A protein surface that mixes oily side chains with charged and polar ones sets a binder two tasks: to cover the nonpolar groups, and to compensate any polar group that it strips of water. The target here, a response regulator containing a CheY-like receiver domain and a GGDEF domain, from Gammaproteobacteria, offers such a surface along a helix and a nearby strand.

The target sequence is: MSPEPLQPKAKVLVVDDQPVNIQIIHQILNADYQIFMATSGAQAISLCQSNPPDLILLDVVMPELDGLATCRLLKQQPQLAQIPVIFVTGLHSQEEENQCWQAGGADFVLKPVNAMTLKHRIKNQLQLHQLLKQQA

The starting design is a minibinder of 68 residues: NEEQIRRTKAAIESVEEQIREAKENFERTIAKADENDRQHYEEAFLLELAILRRILKEYKKLLEDLQQ

All structures and effects on binding described here are computed, and none is measured. Each round applies its mutations to the baseline, meaning the best design so far.

Round 1 introduces Ala11Leu + Leu52Phe, and in their presence predicted binding appears greatly diminished. Binder Ala11, in helix 1, only grazes target Gln127, while Leu52, in helix 2, brushes target Arg121 and Asn124. The variant has no reliable bound structure. Both replacements are larger, so crowding is plausible, but neither can be singled out. The starting design remains the baseline.

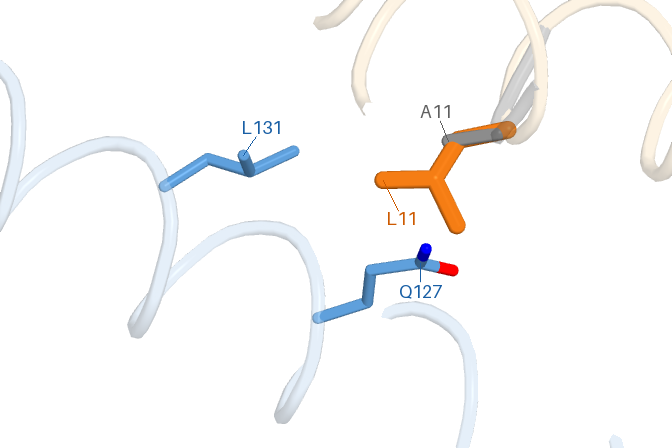
Ala11Leu is overlaid on the earlier pose near target Gln127 and Leu131, with the old side chain gray, the new one orange and target residues blue. Throughout, dashed lines are the polar contacts of just the one model drawn; some don't hold up in repeat predictions, and the text doesn't count them.

In round 2, the predicted effect of Leu62Ile on binding, judged against the baseline, is a large reduction. Leu62, in binder helix 2, rests against target Leu131, Leu132 and Gln135; with isoleucine, the binder cannot be placed with confidence. The two residues are isomers, which suggests that shape matters here: branching next to the backbone may spoil the fit. Leucine stays.

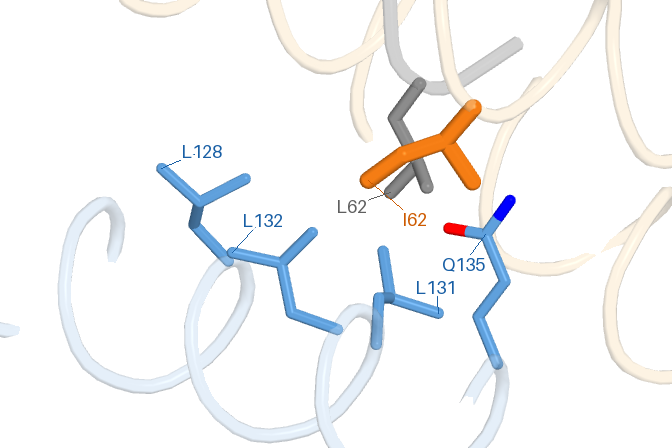
Leu62Ile is shown with target Leu128, Leu131, Leu132 and Gln135.

Round 3 makes Asn36Ser, computed to be a probably neutral change. Neither side chain at this helix 2 position keeps contact with the target, so exchanging one small polar group for another presumably leaves the interface alone. The baseline is unchanged.

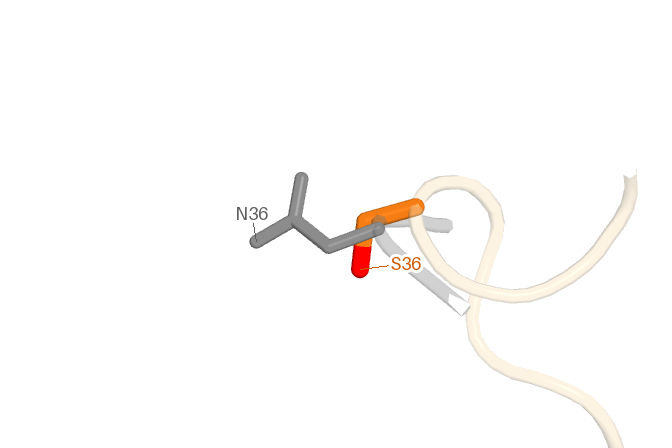
Asn36Ser is shown with no target residue near enough to draw.

In round 4, Val15Lys greatly weakens the modelled association relative to the baseline. Val15, in binder helix 1, lightly touches target Asn124, and the lysine variant yields no trustworthy pose. A long, positively charged side chain may be hard to accommodate so near target Lys123. Valine is retained.

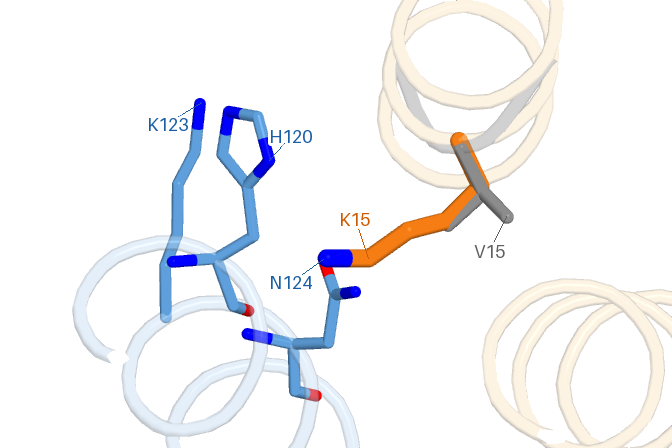
Val15Lys is overlaid on the earlier pose beside target His120, Lys123 and Asn124.

Round 5 introduces Tyr59Phe, and in its presence predicted binding appears enhanced. Tyr59, in binder helix 2, hydrogen-bonds to the backbone of target Asn124 and Leu128 and lies against Leu128 and Leu131. Phenylalanine gives up the hydrogen bonding, keeps the leucine contacts and also meets target Gln127. A helical backbone already has hydrogen-bond partners of its own, so the hydroxyl may have earned too little to repay its removal from water. This variant becomes the baseline.

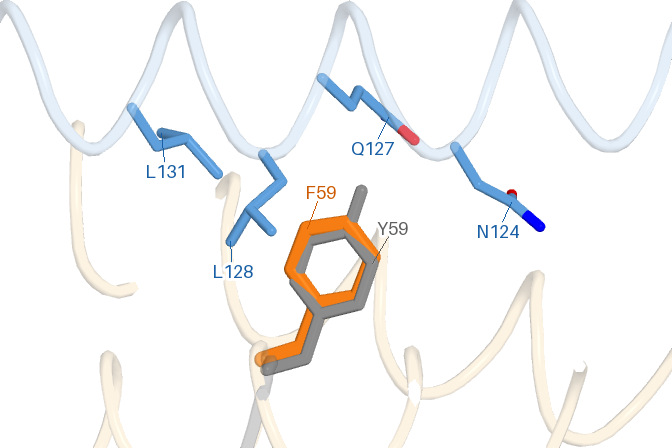
Tyr59Phe is shown with target Asn124, Gln127, Leu128 and Leu131.

In round 6, the computed effect of Leu47Phe on binding is about neutral. Leu47, in binder helix 2, touches target His92 in a loop and Phe108 and Leu110 on the strand. Phenylalanine keeps the strand contacts but loses His92, and binder Ile55 also parts from target Asn124. The patch seems to accept a ring without rewarding it, and the baseline keeps leucine.

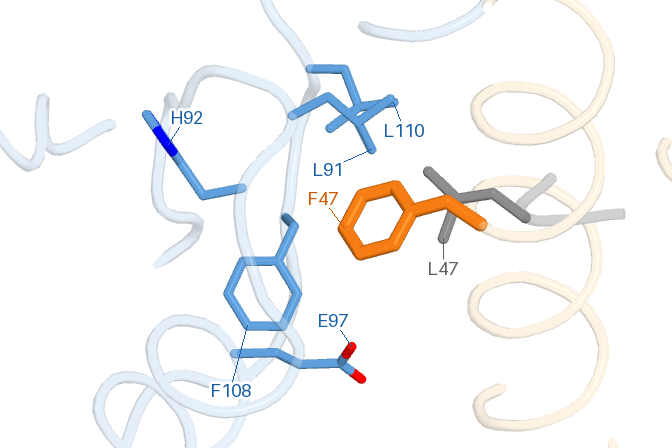
Leu47Phe is shown with target Leu91, His92, Glu97, Phe108 and Leu110.

Round 7 makes Leu47Ile, which is expected to bind about as well as the baseline. Isoleucine likewise holds target Phe108 and Leu110 while letting go of His92. Together, these substitutions suggest that hydrophobic cover of the strand suffices here, with little demand on exact shape. The mutation is not carried forward.

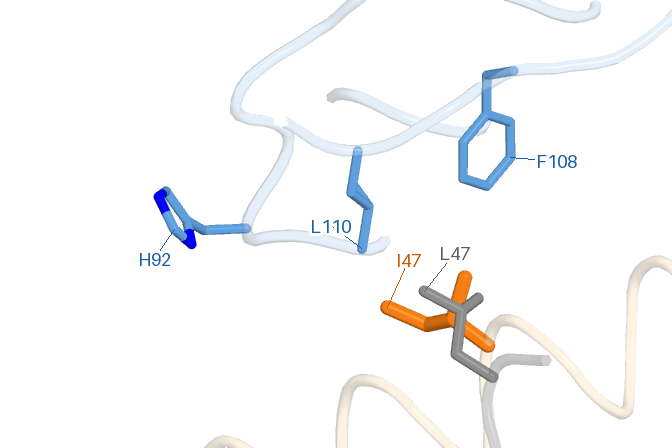
Leu47Ile is shown with target His92, Phe108 and Leu110.

In round 8, Phe59His sharply weakens the predicted association relative to the baseline. Binder Phe59 sits against target Gln127, Leu128 and Leu131, whereas the histidine variant cannot be positioned reliably. Histidine has a smaller ring with polar nitrogens. Since tyrosine also fares worse than phenylalanine, the likely preference is for a wholly nonpolar ring against these leucines. Phe59 stays.

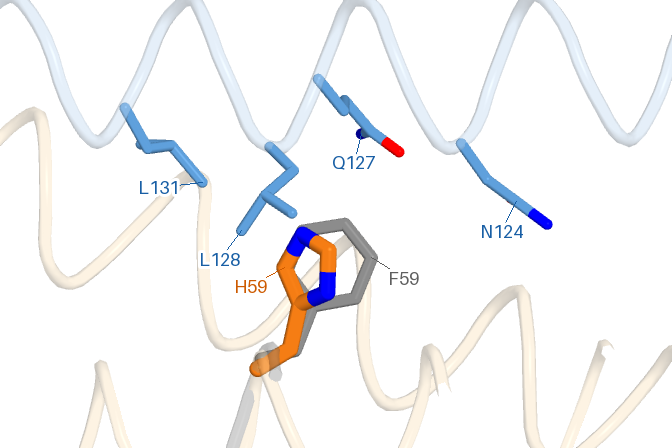
Phe59His is overlaid on the earlier pose among target Asn124, Gln127, Leu128 and Leu131.

Round 9 introduces Leu62Tyr, and with it modelled binding appears diminished. In the current baseline, binder Leu62 contacts target Leu131. Tyrosine reaches Leu132 and Gln135 as well, and hydrogen-bonds to the Leu131 backbone, but binder Gln4 loses its packing and backbone hydrogen bond with target Gln134. The larger ring may gain its local contacts at the expense of helix 1. Leucine, apparently a better shape here than either alternative, is kept.

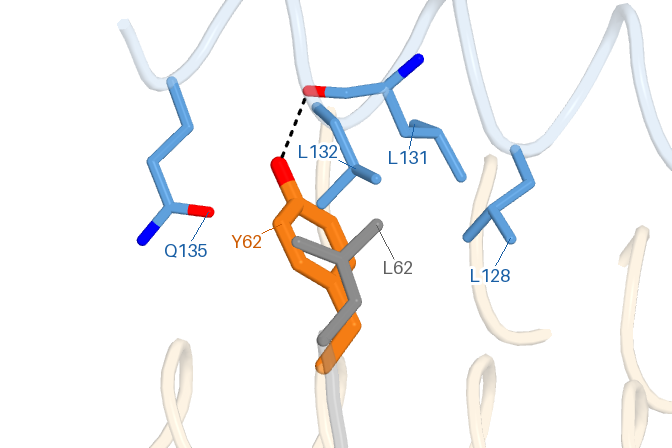
Leu62Tyr is shown with target Leu128, Leu131, Leu132 and Gln135.

In round 10, the predicted effect of Ser14Trp on binding is a large reduction. Ser14, in binder helix 1, forms a hydrogen bond with target Lys123, and no dependable complex emerges with tryptophan. Losing the hydroxyl, forcing a bulky ring into a small space, or both could be responsible. The baseline stands.

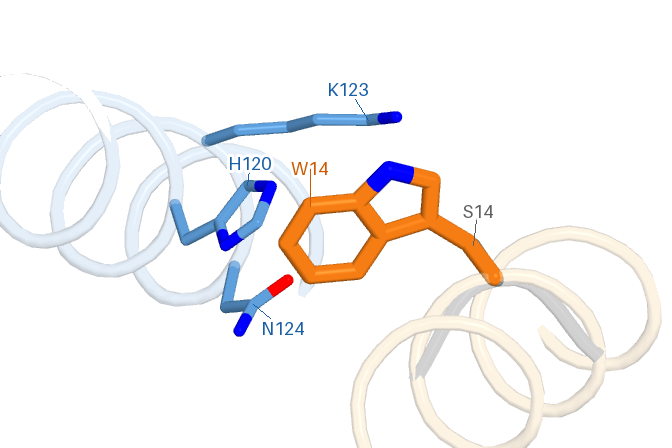
Ser14Trp is overlaid on the earlier pose near target His120, Lys123 and Asn124.

Round 11 makes Ile51Ala, which by prediction is probably a better binder. Ile51, in binder helix 2, lies against target Phe108 and Arg121; alanine meets Trp101 and Phe108. Nearby, binder Leu52 gains packing against target Arg121, and binder Leu47 trades target Leu110 for Glu97, while the hydrogen bond from binder Ser14 to target Lys123 disappears. These scattered changes suggest that removing a stiff, branched side chain lets the helix settle differently. Ala51 enters the baseline.

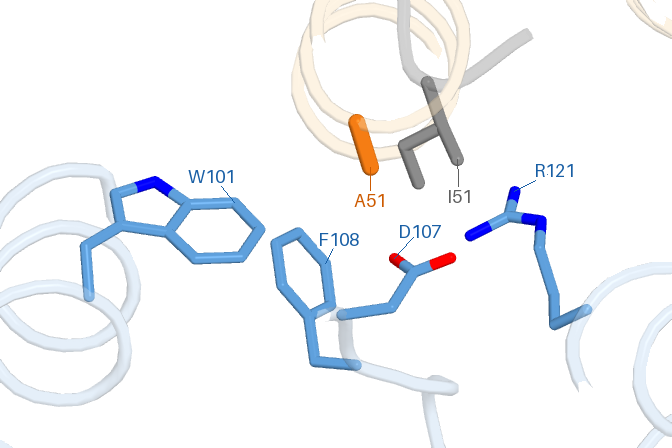
Ile51Ala is shown with target Trp101, Asp107, Phe108 and Arg121.

In round 12, Glu48Tyr greatly weakens the computed association relative to the baseline. Glu48, in binder helix 2, forms a salt bridge with target Arg121. The variant's placement is too uncertain to assign contacts, but a neutral, bulky tyrosine cannot supply that charge pairing, which is a likely reason for the loss. Glutamate is retained.

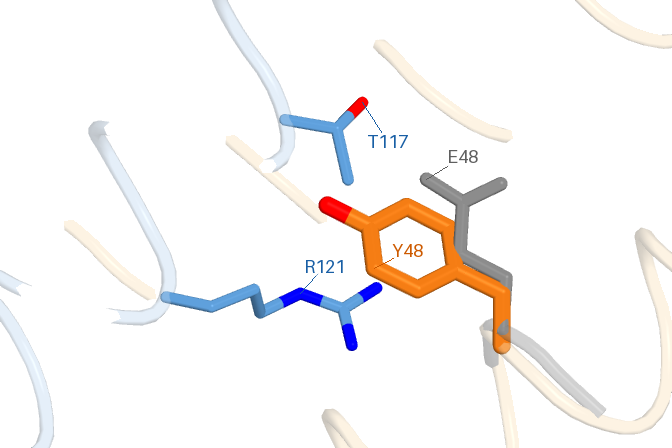
Glu48Tyr is overlaid on the earlier pose beside target Thr117 and Arg121.

Round 13 introduces Thr8Gln + Glu48Tyr, and in their presence predicted binding appears greatly diminished. Thr8, in binder helix 1, only skims target Leu131, while replacing Glu48 again removes the salt bridge to target Arg121. No reliable pose results. Glu48Tyr alone produces a large loss, so all that can be said of Thr8Gln is that it does not rescue it. Neither is kept.

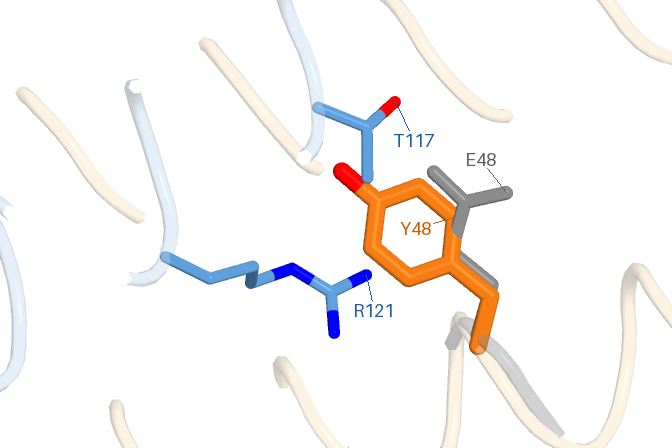
Glu48Tyr, from the double mutant, is overlaid on the earlier pose with target Thr117 and Arg121.

In round 14, the modelled effect of Gln4Leu + Ile55Asp on binding, judged against the baseline, is an improvement. In binder helix 1, Leu4 still lies against target Gln134 but lacks glutamine's hydrogen bond to its backbone. In helix 2, Ile55 touches target Leu128, whereas Asp55 forms a salt bridge with Arg121 and both packs against and hydrogen-bonds to Asn124. These polar partners may outweigh its closeness to the like charge of target Asp107.

Elsewhere, binder Ser14 regains its hydrogen bond to target Lys123, binder Glu21 forms one with target His120, and binder Asn25 meets target Met116. Binder Leu47 leaves target Glu97, and binder Ala51 leaves target Trp101 and Phe108. Neither mutation is tested alone, so the gain belongs to the pair, and both enter the baseline.

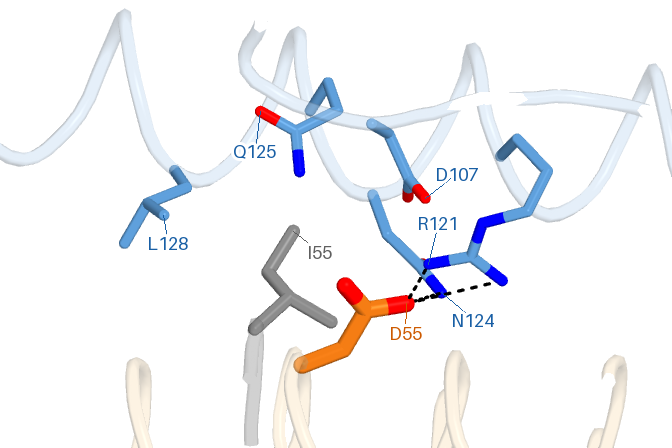
Ile55Asp is shown with target Asp107, Arg121, Asn124, Gln125 and Leu128.

Round 15 makes Ala44Thr, predicted to be a probably neutral change. Neither residue at this helix 2 position has a lasting contact with the target, so the added hydroxyl and methyl groups presumably find nothing to engage. The baseline keeps alanine.

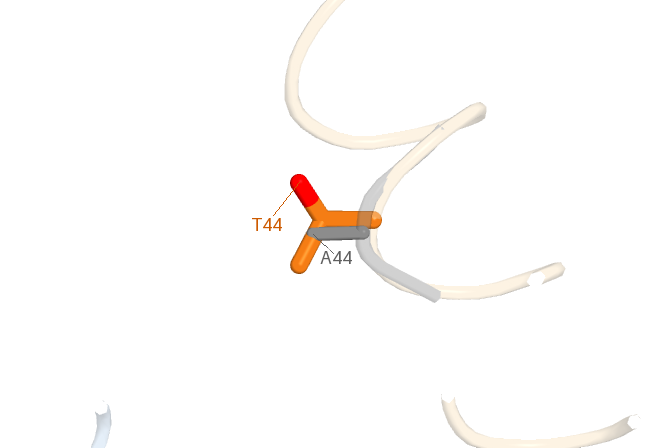
Ala44Thr is shown with no target residue close enough to draw.

In round 16, Ala51Leu leaves the computed association essentially unaltered relative to the baseline. Binder Ala51 now rests against target Arg121, and leucine does the same. Binder Arg54 loses target Trp101 and approaches the like charge of Arg121, while binder Glu48 loses a hydrogen bond to target His120. These seemingly unfavorable shifts do not explain the neutral result. The tolerance of leucine suggests that size alone was not isoleucine's drawback, although the surrounding design has changed since that comparison. Ala51 stays.

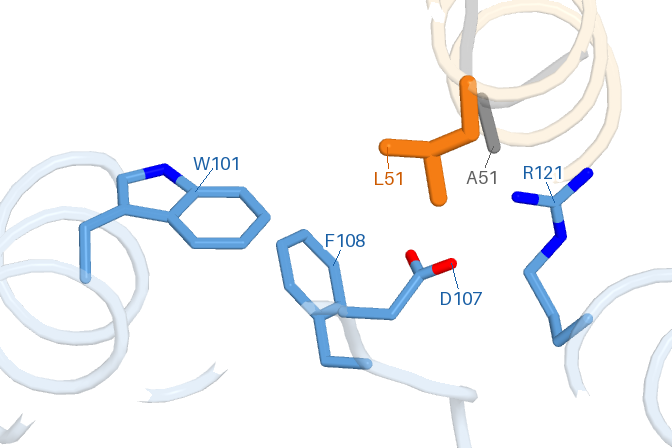
Ala51Leu is shown with target Trp101, Asp107, Phe108 and Arg121.

The best design overall is that of round 14. It carries Gln4Leu + Ile51Ala + Ile55Asp + Tyr59Phe, has a confidently modelled interface, and is predicted to bind far better than the starting design.

Its sequence is: NEELIRRTKAAIESVEEQIREAKENFERTIAKADENDRQHYEEAFLLELAALRRDLKEFKKLLEDLQQ

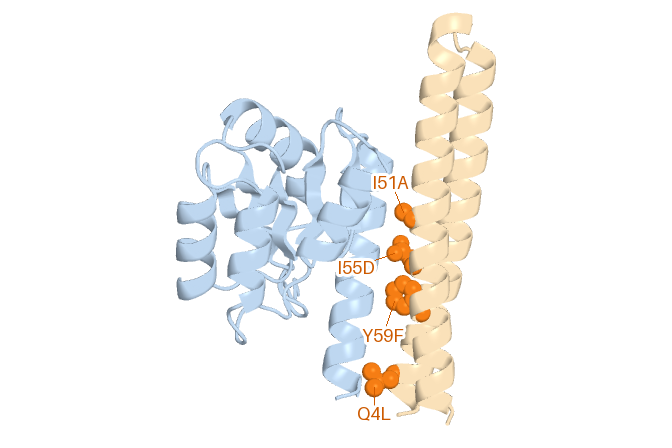
The whole final complex is shown with the target pale blue, the binder pale orange and the side chains that differ from the start as orange spheres.

The predictions favor a binder whose helix 2 presents a charged middle between two hydrophobic patches. At one end, a nonpolar ring at position 59 covers target Leu128 and Leu131, with leucine preferred beside it at 62. At the other, position 47 accepts leucine, isoleucine or phenylalanine against the target's strand. In between, acidic side chains at 48 and 55 pair with target Arg121, binder Arg54 pairs with target Asp107, and alanine suffices at 51, where leucine is also tolerated. Helix 1 adds hydrogen bonds from Ser14, Gln18 and Glu21 to target Lys123, Asn124 and His120, respectively, while its Leu4 and Arg7 meet target Gln134. The evidence supports Leu4 and Asp55 only as a pair.

The predictions disfavor polar rings at binder position 59, isoleucine at 51 or 62, tyrosine at 48 or 62, tryptophan at 14, lysine at 15, and the joint enlargement of 11 and 52. Modest changes away from the interface, as at 36 and 44, are expected to do little.